# Side-chain replacements in a minibinder against an archaeal SprT-like protein

The target is an archaeal SprT-like domain-containing protein.

Target sequence: MNTDQALIIGKQILKQHNIFDWNIEIDRAKKRLGCCHWKTKKITLSKEFTELNNEAIILNTIKHEVAHIIAGYTAGHGQYWKVICKIVGCNDSRFVDSSIINRPKGKRIYICPICKETYTYNRILKRNYSCITCSTKNNNGKYTEKYKLILK

Starting binder sequence: QDELKFQVFVVKDFLKRYGFEYADEYIKEVDEASKDGDLKTFIEKMKEIREKMKKSSSFLILKKFDRLLDFLEEAFEEYEKSQASAAPAQ

Modelled complex:
């Protein structure tokens, strides 16, 4: 689902439930799709999760967070929260079946074009690096474009 | 007992959030309906309030209240089953 559309719809859902002191924003979470931030009064949606999943999943996630706001911080996933889920039109705790949610790819894989050795990082590299094996063997451990690691 | 108290709380909370200028009148009716102590009768009286809400509430609010009524009926059915699971006389 498009993230700008998700924010527009999320703001409409907040308004439909008379929630005027909370906002909805996009974040870079990699382990969860949605979250309530109680101190800042924000719902956050993961950019990558939102982009990988359909509208029905994203709407249910937003409504899930809205149900938490309505039920209050201490309600958790208890009986009162389940009633609020029914009222707002989201699935209850049974929707925790994570097998239907598409998840972001974990790690970035770089490969040496010469020896095919792979290097794994948690983020896109901002600097150019050469293959350690090839550079050590053939270029005194110094960077050279010939051995530049390429995002796979 | 505790189920009736819970249902009274949930309906009143709904009316406070979505009832706007009519909330106080309907909340008085909910309190009056709860005095008989019978859960089935309470739910039927909540359906009567739903019909009155046609005149004062938007379609979207009515749809939310209908979902609440569905939950109350499901909870009542579960409550009855838990009472019926006691070993009955043959």
């Amino acid at each position: 689902m498009n993230t700008d559309q998700a924010l527009i719809i999320g703001k409409q859902i907040l308004k439909q439930h008379n929630i005027f002191d909370w906002n909805i924003e996009i974040d870079r979470a990699k382990k969860r799709l949605g979250c309530c931030h109680w101190k800042t009064k924000k719902i956050t949606l993961s950019k990558e999760f939102t982009e990988l999943n359909n509208e029905a999943i994203i709407l249910n996630t937003i409504k899930h967070e809205v149900a938490h706001i309505i039920a209050g911080y201490t309600a958790g996933h208890g009986q009162y929260w389940k009633v609020i889920c029914k009222i707002v039109g989201c699935n209850d705790s049974r929707f925790v079946d994570s097998s239907i949610i598409n998840r972001p790819k974990g790690k970035r894989i770089y490969i040496c074009p010469i020896c095919k050795e792979t290097y794994t990082y948690n983020r896109i590299l901002k600097r150019n690096y050469s293959c350690i094996t090839c550079s050590t063997k053939n270029n005194n451990g110094k960077y050279t474009e010939k051995y530049k690691l390429i995002l796979k | 007992q505790d189920e009736l108290k819970f249902q009274v709380f949930v309906v009143k909370d709904f009316l406070k959030r979505y009832g706007f200028e009519y909330a106080d009148e309907y909340i008085k009716e909910v309190d009056e309906a709860s005095k008989d102590g019978d859960l089935k009768t309470f739910i039927e009286k909540m359906k009567e309030i739903r019909e009155k809400m046609k005149k004062s509430s938007s379609f979207l609010i009515l749809k939310k209240f209908d979902r609440l009524l569905d939950f109350l009926e499901e909870a009542f059915e579960e409550y009855e089953k838990s009472q019926a699971s006691a070993a009955p006389a043959q």

All structures here are computed, and every effect on binding is a prediction that has not been tested by experiment.

## 1. K64L and A75M

Together, K64L and A75M increase predicted affinity over the starting design. Both sit in binder helix 4. Leu64 rests against target His17 and Ile87, as Lys64 did, but offers an uncharged, hydrophobic surface that may suit Ile87 better. Met75 just reaches target Gln79, whereas Ala75 had no consistent partner.

Elsewhere, binder Leu60 gains contact with target Gln16, and binder Arg67 adds a hydrogen bond to the backbone of target Val88. Neither replacement can be credited alone. This variant becomes the parent, the design on which new variants are built and against which they are judged.

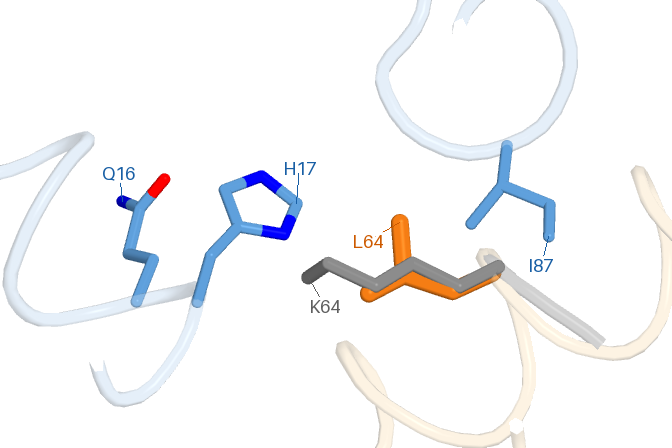
K64L is shown near target Gln16, His17 and Ile87, with the old side chain gray, the new one orange and target residues blue. These views use one predicted model apiece and draw its polar contacts as dashes; the text goes by what most predictions agree on, which may be fewer bonds.

## 2. D13L

D13L, in binder helix 1, brings a large predicted loss. Asp13 forms a hydrogen bond with target Tyr80, while leucine only grazes target Ile70, Ala71 and Tyr80. Binder Arg17 and Arg67 also lose hydrogen bonds to the target backbone, at His17 and Val88 respectively, and Arg67 leaves target Lys86. Leucine seems to give up polarity without burying enough surface to compensate. The parent is kept.

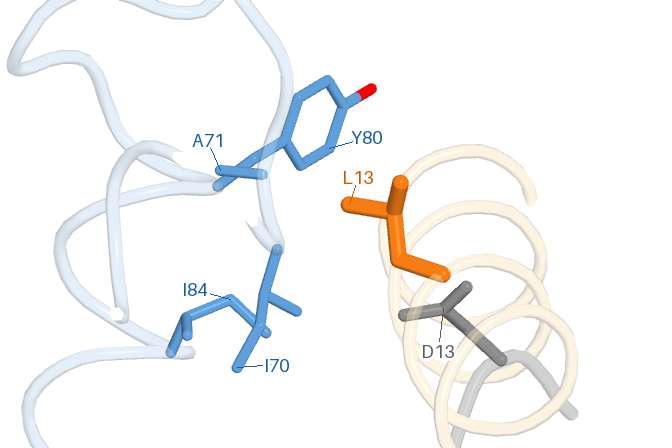
D13L is shown with target Ile70, Ala71, Tyr80 and Ile84.

## 3. F9Y

With F9Y, predicted affinity falls sharply. Either ring at this helix 1 position lies against target Tyr80, so the contacts do not explain the result. The added hydroxyl might be costly to remove from water, but that is conjecture. The binder keeps Phe9.

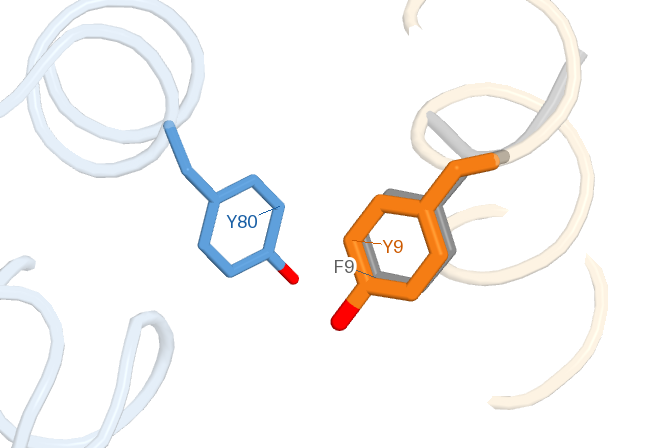
F9Y is shown beside target Tyr80.

## 4. R17S

R17S is strongly disfavored by the calculation. In the parent, Arg17 of helix 1 donates a hydrogen bond to the backbone of target His17, bonds through its own backbone to target Asn18, and leans on target Ile70. With serine, the binder cannot be placed reliably, so no new contacts can be described. Serine probably lacks the reach that lets arginine combine nonpolar contact with hydrogen bonding. Arg17 stays.

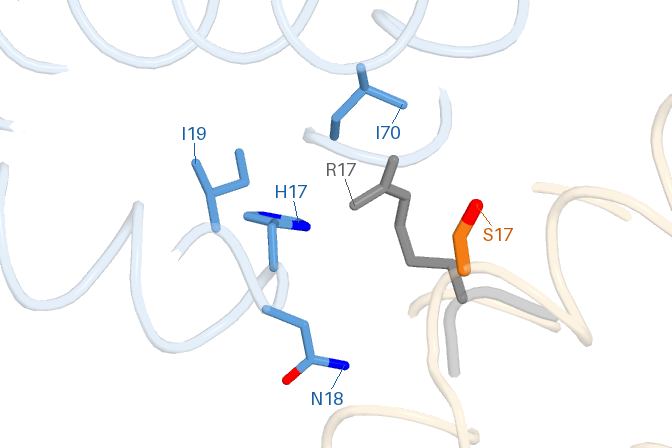
R17S is overlaid on the parent's pose, with target His17, Asn18, Ile19 and Ile70.

## 5. R67L

R67L is predicted to impair binding severely. Arg67, in binder helix 4, lies against target Lys86 and Ile87 and hydrogen-bonds to the backbone of target Ile87 and Val88. Leucine keeps only the Lys86 contact.

The binder also shifts: its Phe71 gains target Gln79, but its Phe6 and Val10 leave target Val83, and its Phe20 leaves target Asn18. Backbone carbonyls at the end of a helix are often free to accept hydrogen bonds, so leucine, whose side chain cannot donate one, may remove an anchor. The parent is unchanged.

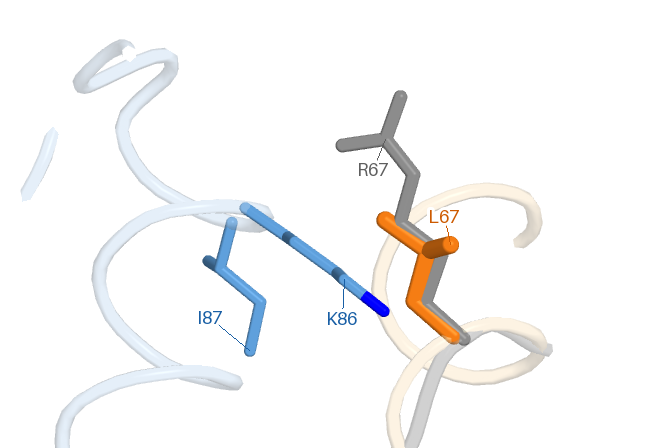
R67L is shown with target Lys86 and Ile87, with the parent binder overlaid on the new pose.

## 6. F14Y

Predicted affinity decreases greatly with F14Y. Phe14, in binder helix 1, sits against target Ile87, while the tyrosine variant yields no trustworthy arrangement of the complex. A plausible reading is that this hydrophobic contact has no room or polar partner for a hydroxyl. Phe14 is retained.

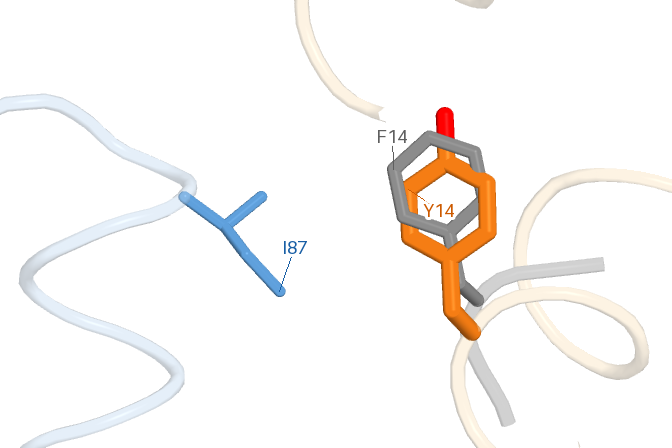
F14Y is shown beside target Ile87.

## 7. D13N

D13N gives a predicted gain. The hydrogen bond from binder Asp13 to target Tyr80 gives way to a glancing contact from asparagine. Binder Val10 loses target Val83, and binder Arg67 loses both its contact with target Lys86 and its bond to the target backbone at Val88.

These contacts do not account for the gain, but they suggest that losing the Tyr80 bond is not enough to explain D13L. Asparagine remains polar while shedding the charge, so this position may prefer a small, neutral, polar side chain. The variant becomes the parent.

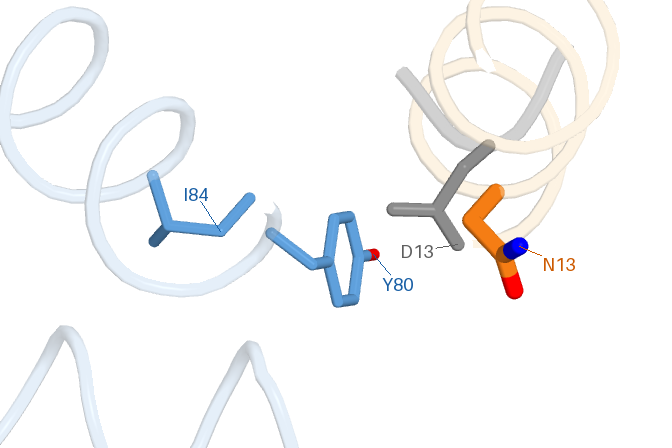
D13N is shown with target Tyr80 and Ile84.

## 8. F71V

Predicted affinity rises with F71V, in binder helix 4. Valine touches target Val83 and Lys86, just as phenylalanine does in the parent, and binder Arg67 regains its hydrogen bond to the backbone of target Val88. The smaller hydrophobic side chain may let the helix settle more comfortably against the target. F71V is carried forward in the new parent.

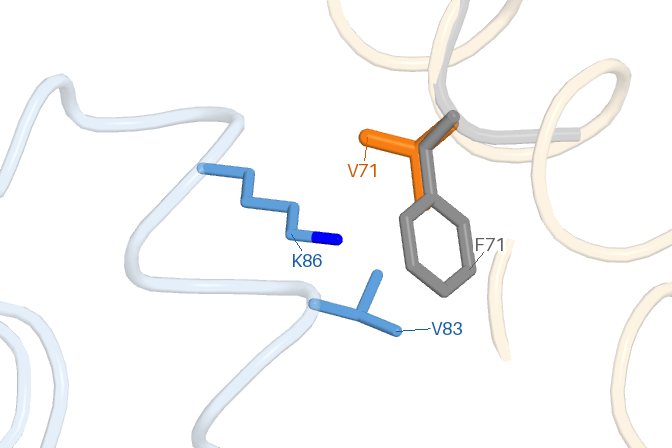
F71V is shown with target Val83 and Lys86.

## 9. L62M

L62M leaves predicted affinity about the same. Although it lies in binder helix 4, this position does not consistently meet the target with either side chain. Binder Arg17 loses a hydrogen bond to the backbone of target Asn18, at no evident cost. The parent keeps Leu62.

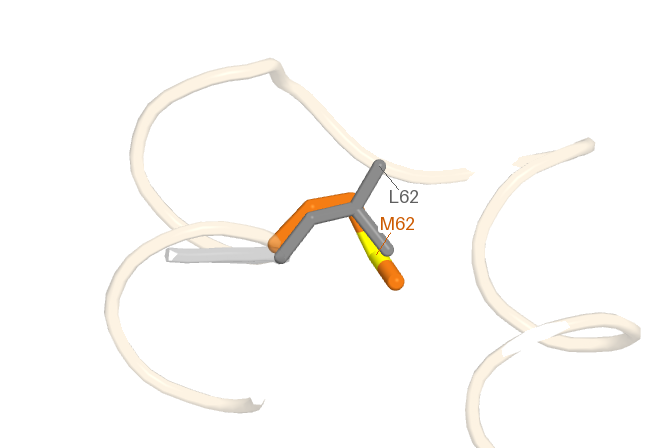
L62M is shown with no target residue near enough to draw.

## 10. R67N

The calculation is essentially indifferent to R67N. Like arginine, asparagine touches target Ile87 and hydrogen-bonds to its backbone. The bond to target Val88 disappears, as does that from binder Arg17 to the backbone of target Asn18.

The contrast with R67L, though made on an earlier parent, suggests that a donor for the Ile87 backbone matters more than length or positive charge. With no advantage to the change, Arg67 stays.

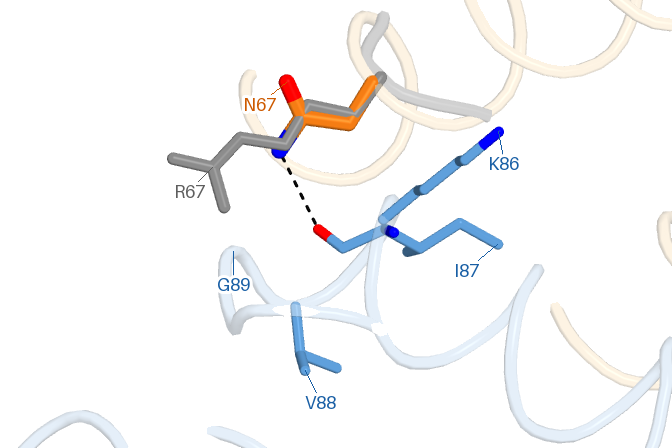
R67N is shown with target Lys86, Ile87, Val88 and Gly89.

## 11. D2S

D2S produces no appreciable predicted change. Neither aspartate nor serine engages the target from the start of binder helix 1, so the charge here appears unimportant. The replacement is not adopted.

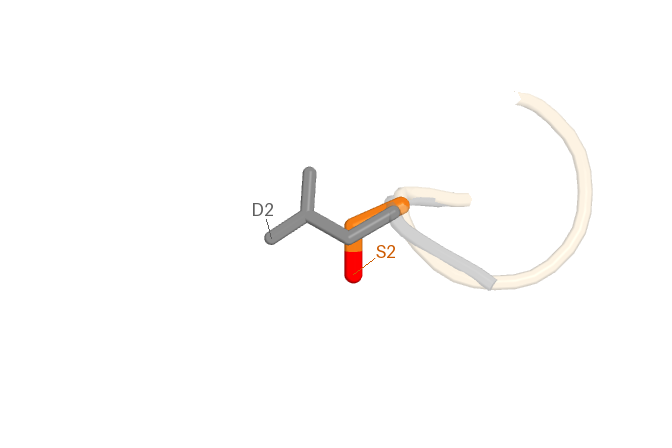
D2S is shown without target residues, as none lies close by.

## 12. A89T

Predicted affinity holds steady with A89T. The position lies in the loop at the binder's C-terminus, where neither alanine nor the larger, more polar threonine finds a lasting partner on the target. The parent is kept.

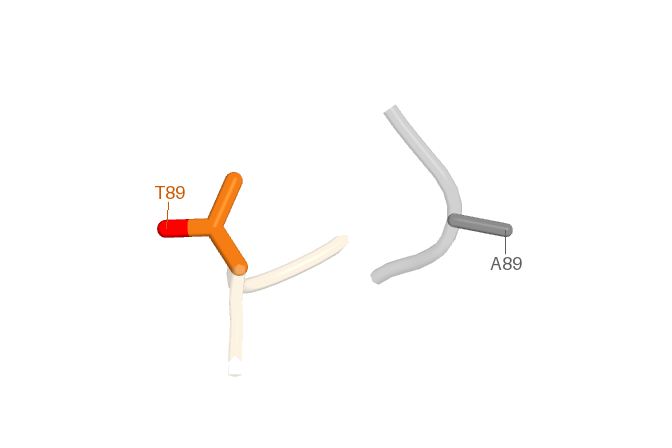
A89T is shown with the parent binder overlaid on the new pose and no target residue nearby.

## 13. S58T

S58T is neutral in the calculation. It preserves a hydroxyl and adds a methyl group in a binder loop, with no persistent contact to the target before or after. Ser58 remains.

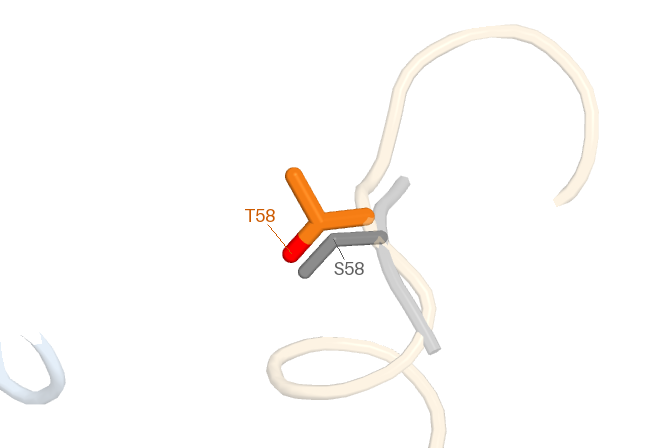
S58T is shown with no target residue within drawing range.

## 14. Q90N

With Q90N, predicted binding is much as before. The binder's terminal residue stays out of the interface in both forms, which probably explains why shortening its amide side chain matters little. The parent retains Gln90.

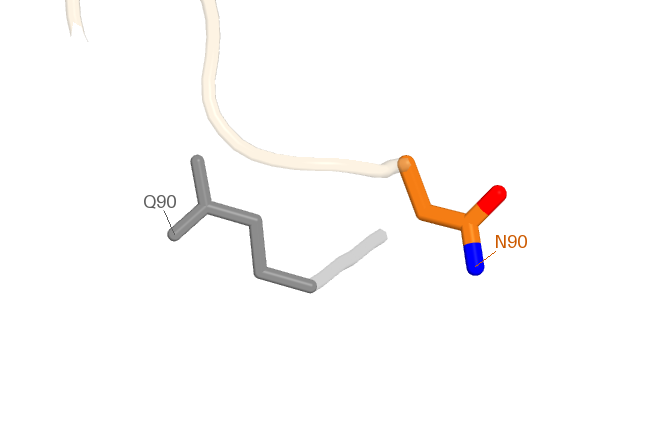
Q90N is shown with the parent binder overlaid on the new pose and no target residue close enough to include.

## 15. F6H

F6H causes a large predicted loss. Phe6, in binder helix 1, spans target Gln79, Tyr80 and Val83, whereas the histidine variant has no dependable placement on the target. Histidine is aromatic but smaller and more polar, so this patch appears to need a hydrophobic surface that it cannot supply. Phe6 stays.

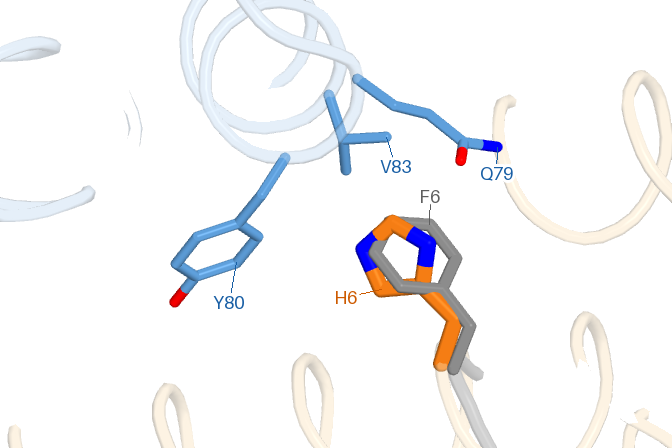
F6H is overlaid on the parent's pose, with target Gln79, Tyr80 and Val83.

## 16. V11P and R67N

Combining V11P with R67N decreases predicted affinity. Binder position 11 has no regular contact with the target as either valine or proline. Asn67 again keeps the contact and backbone bond with target Ile87 but not the bond to Val88, and binder Arg17 again loses its bond to the backbone of target Asn18.

Because R67N alone is neutral on this parent, V11P is the likely cause. Proline lacks a backbone amide hydrogen and may distort helix 1, which presents much of the binding surface. Neither replacement is kept.

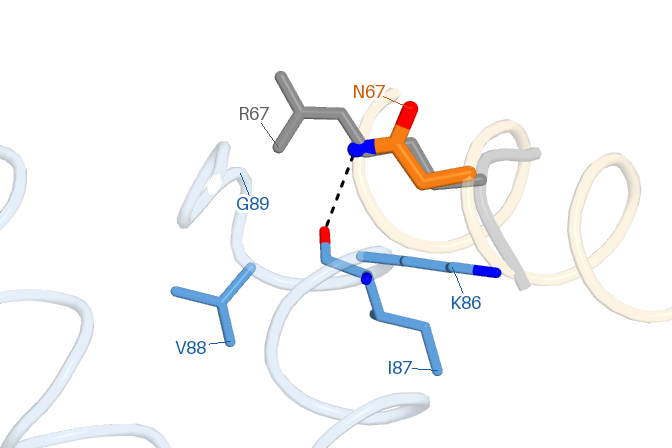
The R67N site of this variant is shown with target Lys86, Ile87, Val88 and Gly89.

## The best design and what the target wants

The best design carries D13N, K64L, F71V and A75M, and its predicted binding is far better than that of the starting design.

Final binder sequence: QDELKFQVFVVKNFLKRYGFEYADEYIKEVDEASKDGDLKTFIEKMKEIREKMKKSSSFLILKLFDRLLDVLEEMFEEYEKSQASAAPAQ

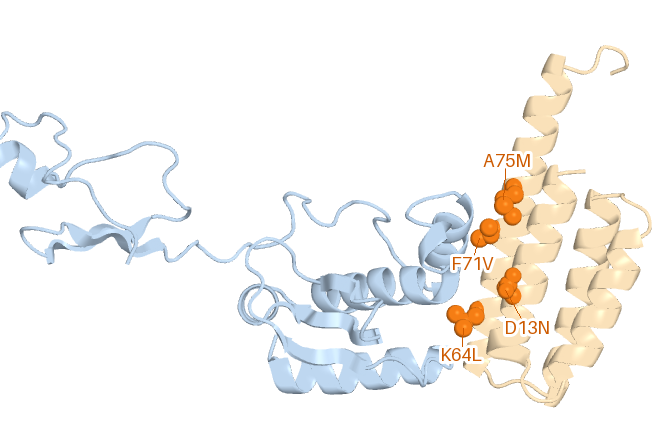
The whole final complex is shown with the target pale blue, the binder pale orange and side chains that differ from the start as orange spheres.

The predictions favor a hydrophobic face, built from binder helices 1 and 4, over target Tyr80, Val83 and Ile87. In the confidently modeled final interface, binder Phe6, Phe9 and Val10 gather around Tyr80, while binder Phe14, Leu64 and Leu68 meet Ile87. Phenylalanine is preferred to the more polar rings tried at binder positions 6, 9 and 14, but compact valine is preferred at 71, against target Val83 and Lys86. Binder Leu64 and Met75 are supported only as a pair.

Around this face, the calculation favors a neutral polar residue at binder position 13, arginine's reach at 17, and a side chain at 67 that can donate a hydrogen bond to the backbone of target Ile87. Binder Tyr18 also hydrogen-bonds to target His17, and binder Glu74 forms a salt bridge with target Lys86, though no variant tests either.

The changes tried at binder positions 2, 58, 62, 89 and 90 offer no predicted benefit. The predictions argue against making the helix 1 phenylalanines at 6, 9 and 14 more polar, placing leucine at 13 or 67, shortening Arg17 to serine and, most likely, putting proline in the middle of helix 1.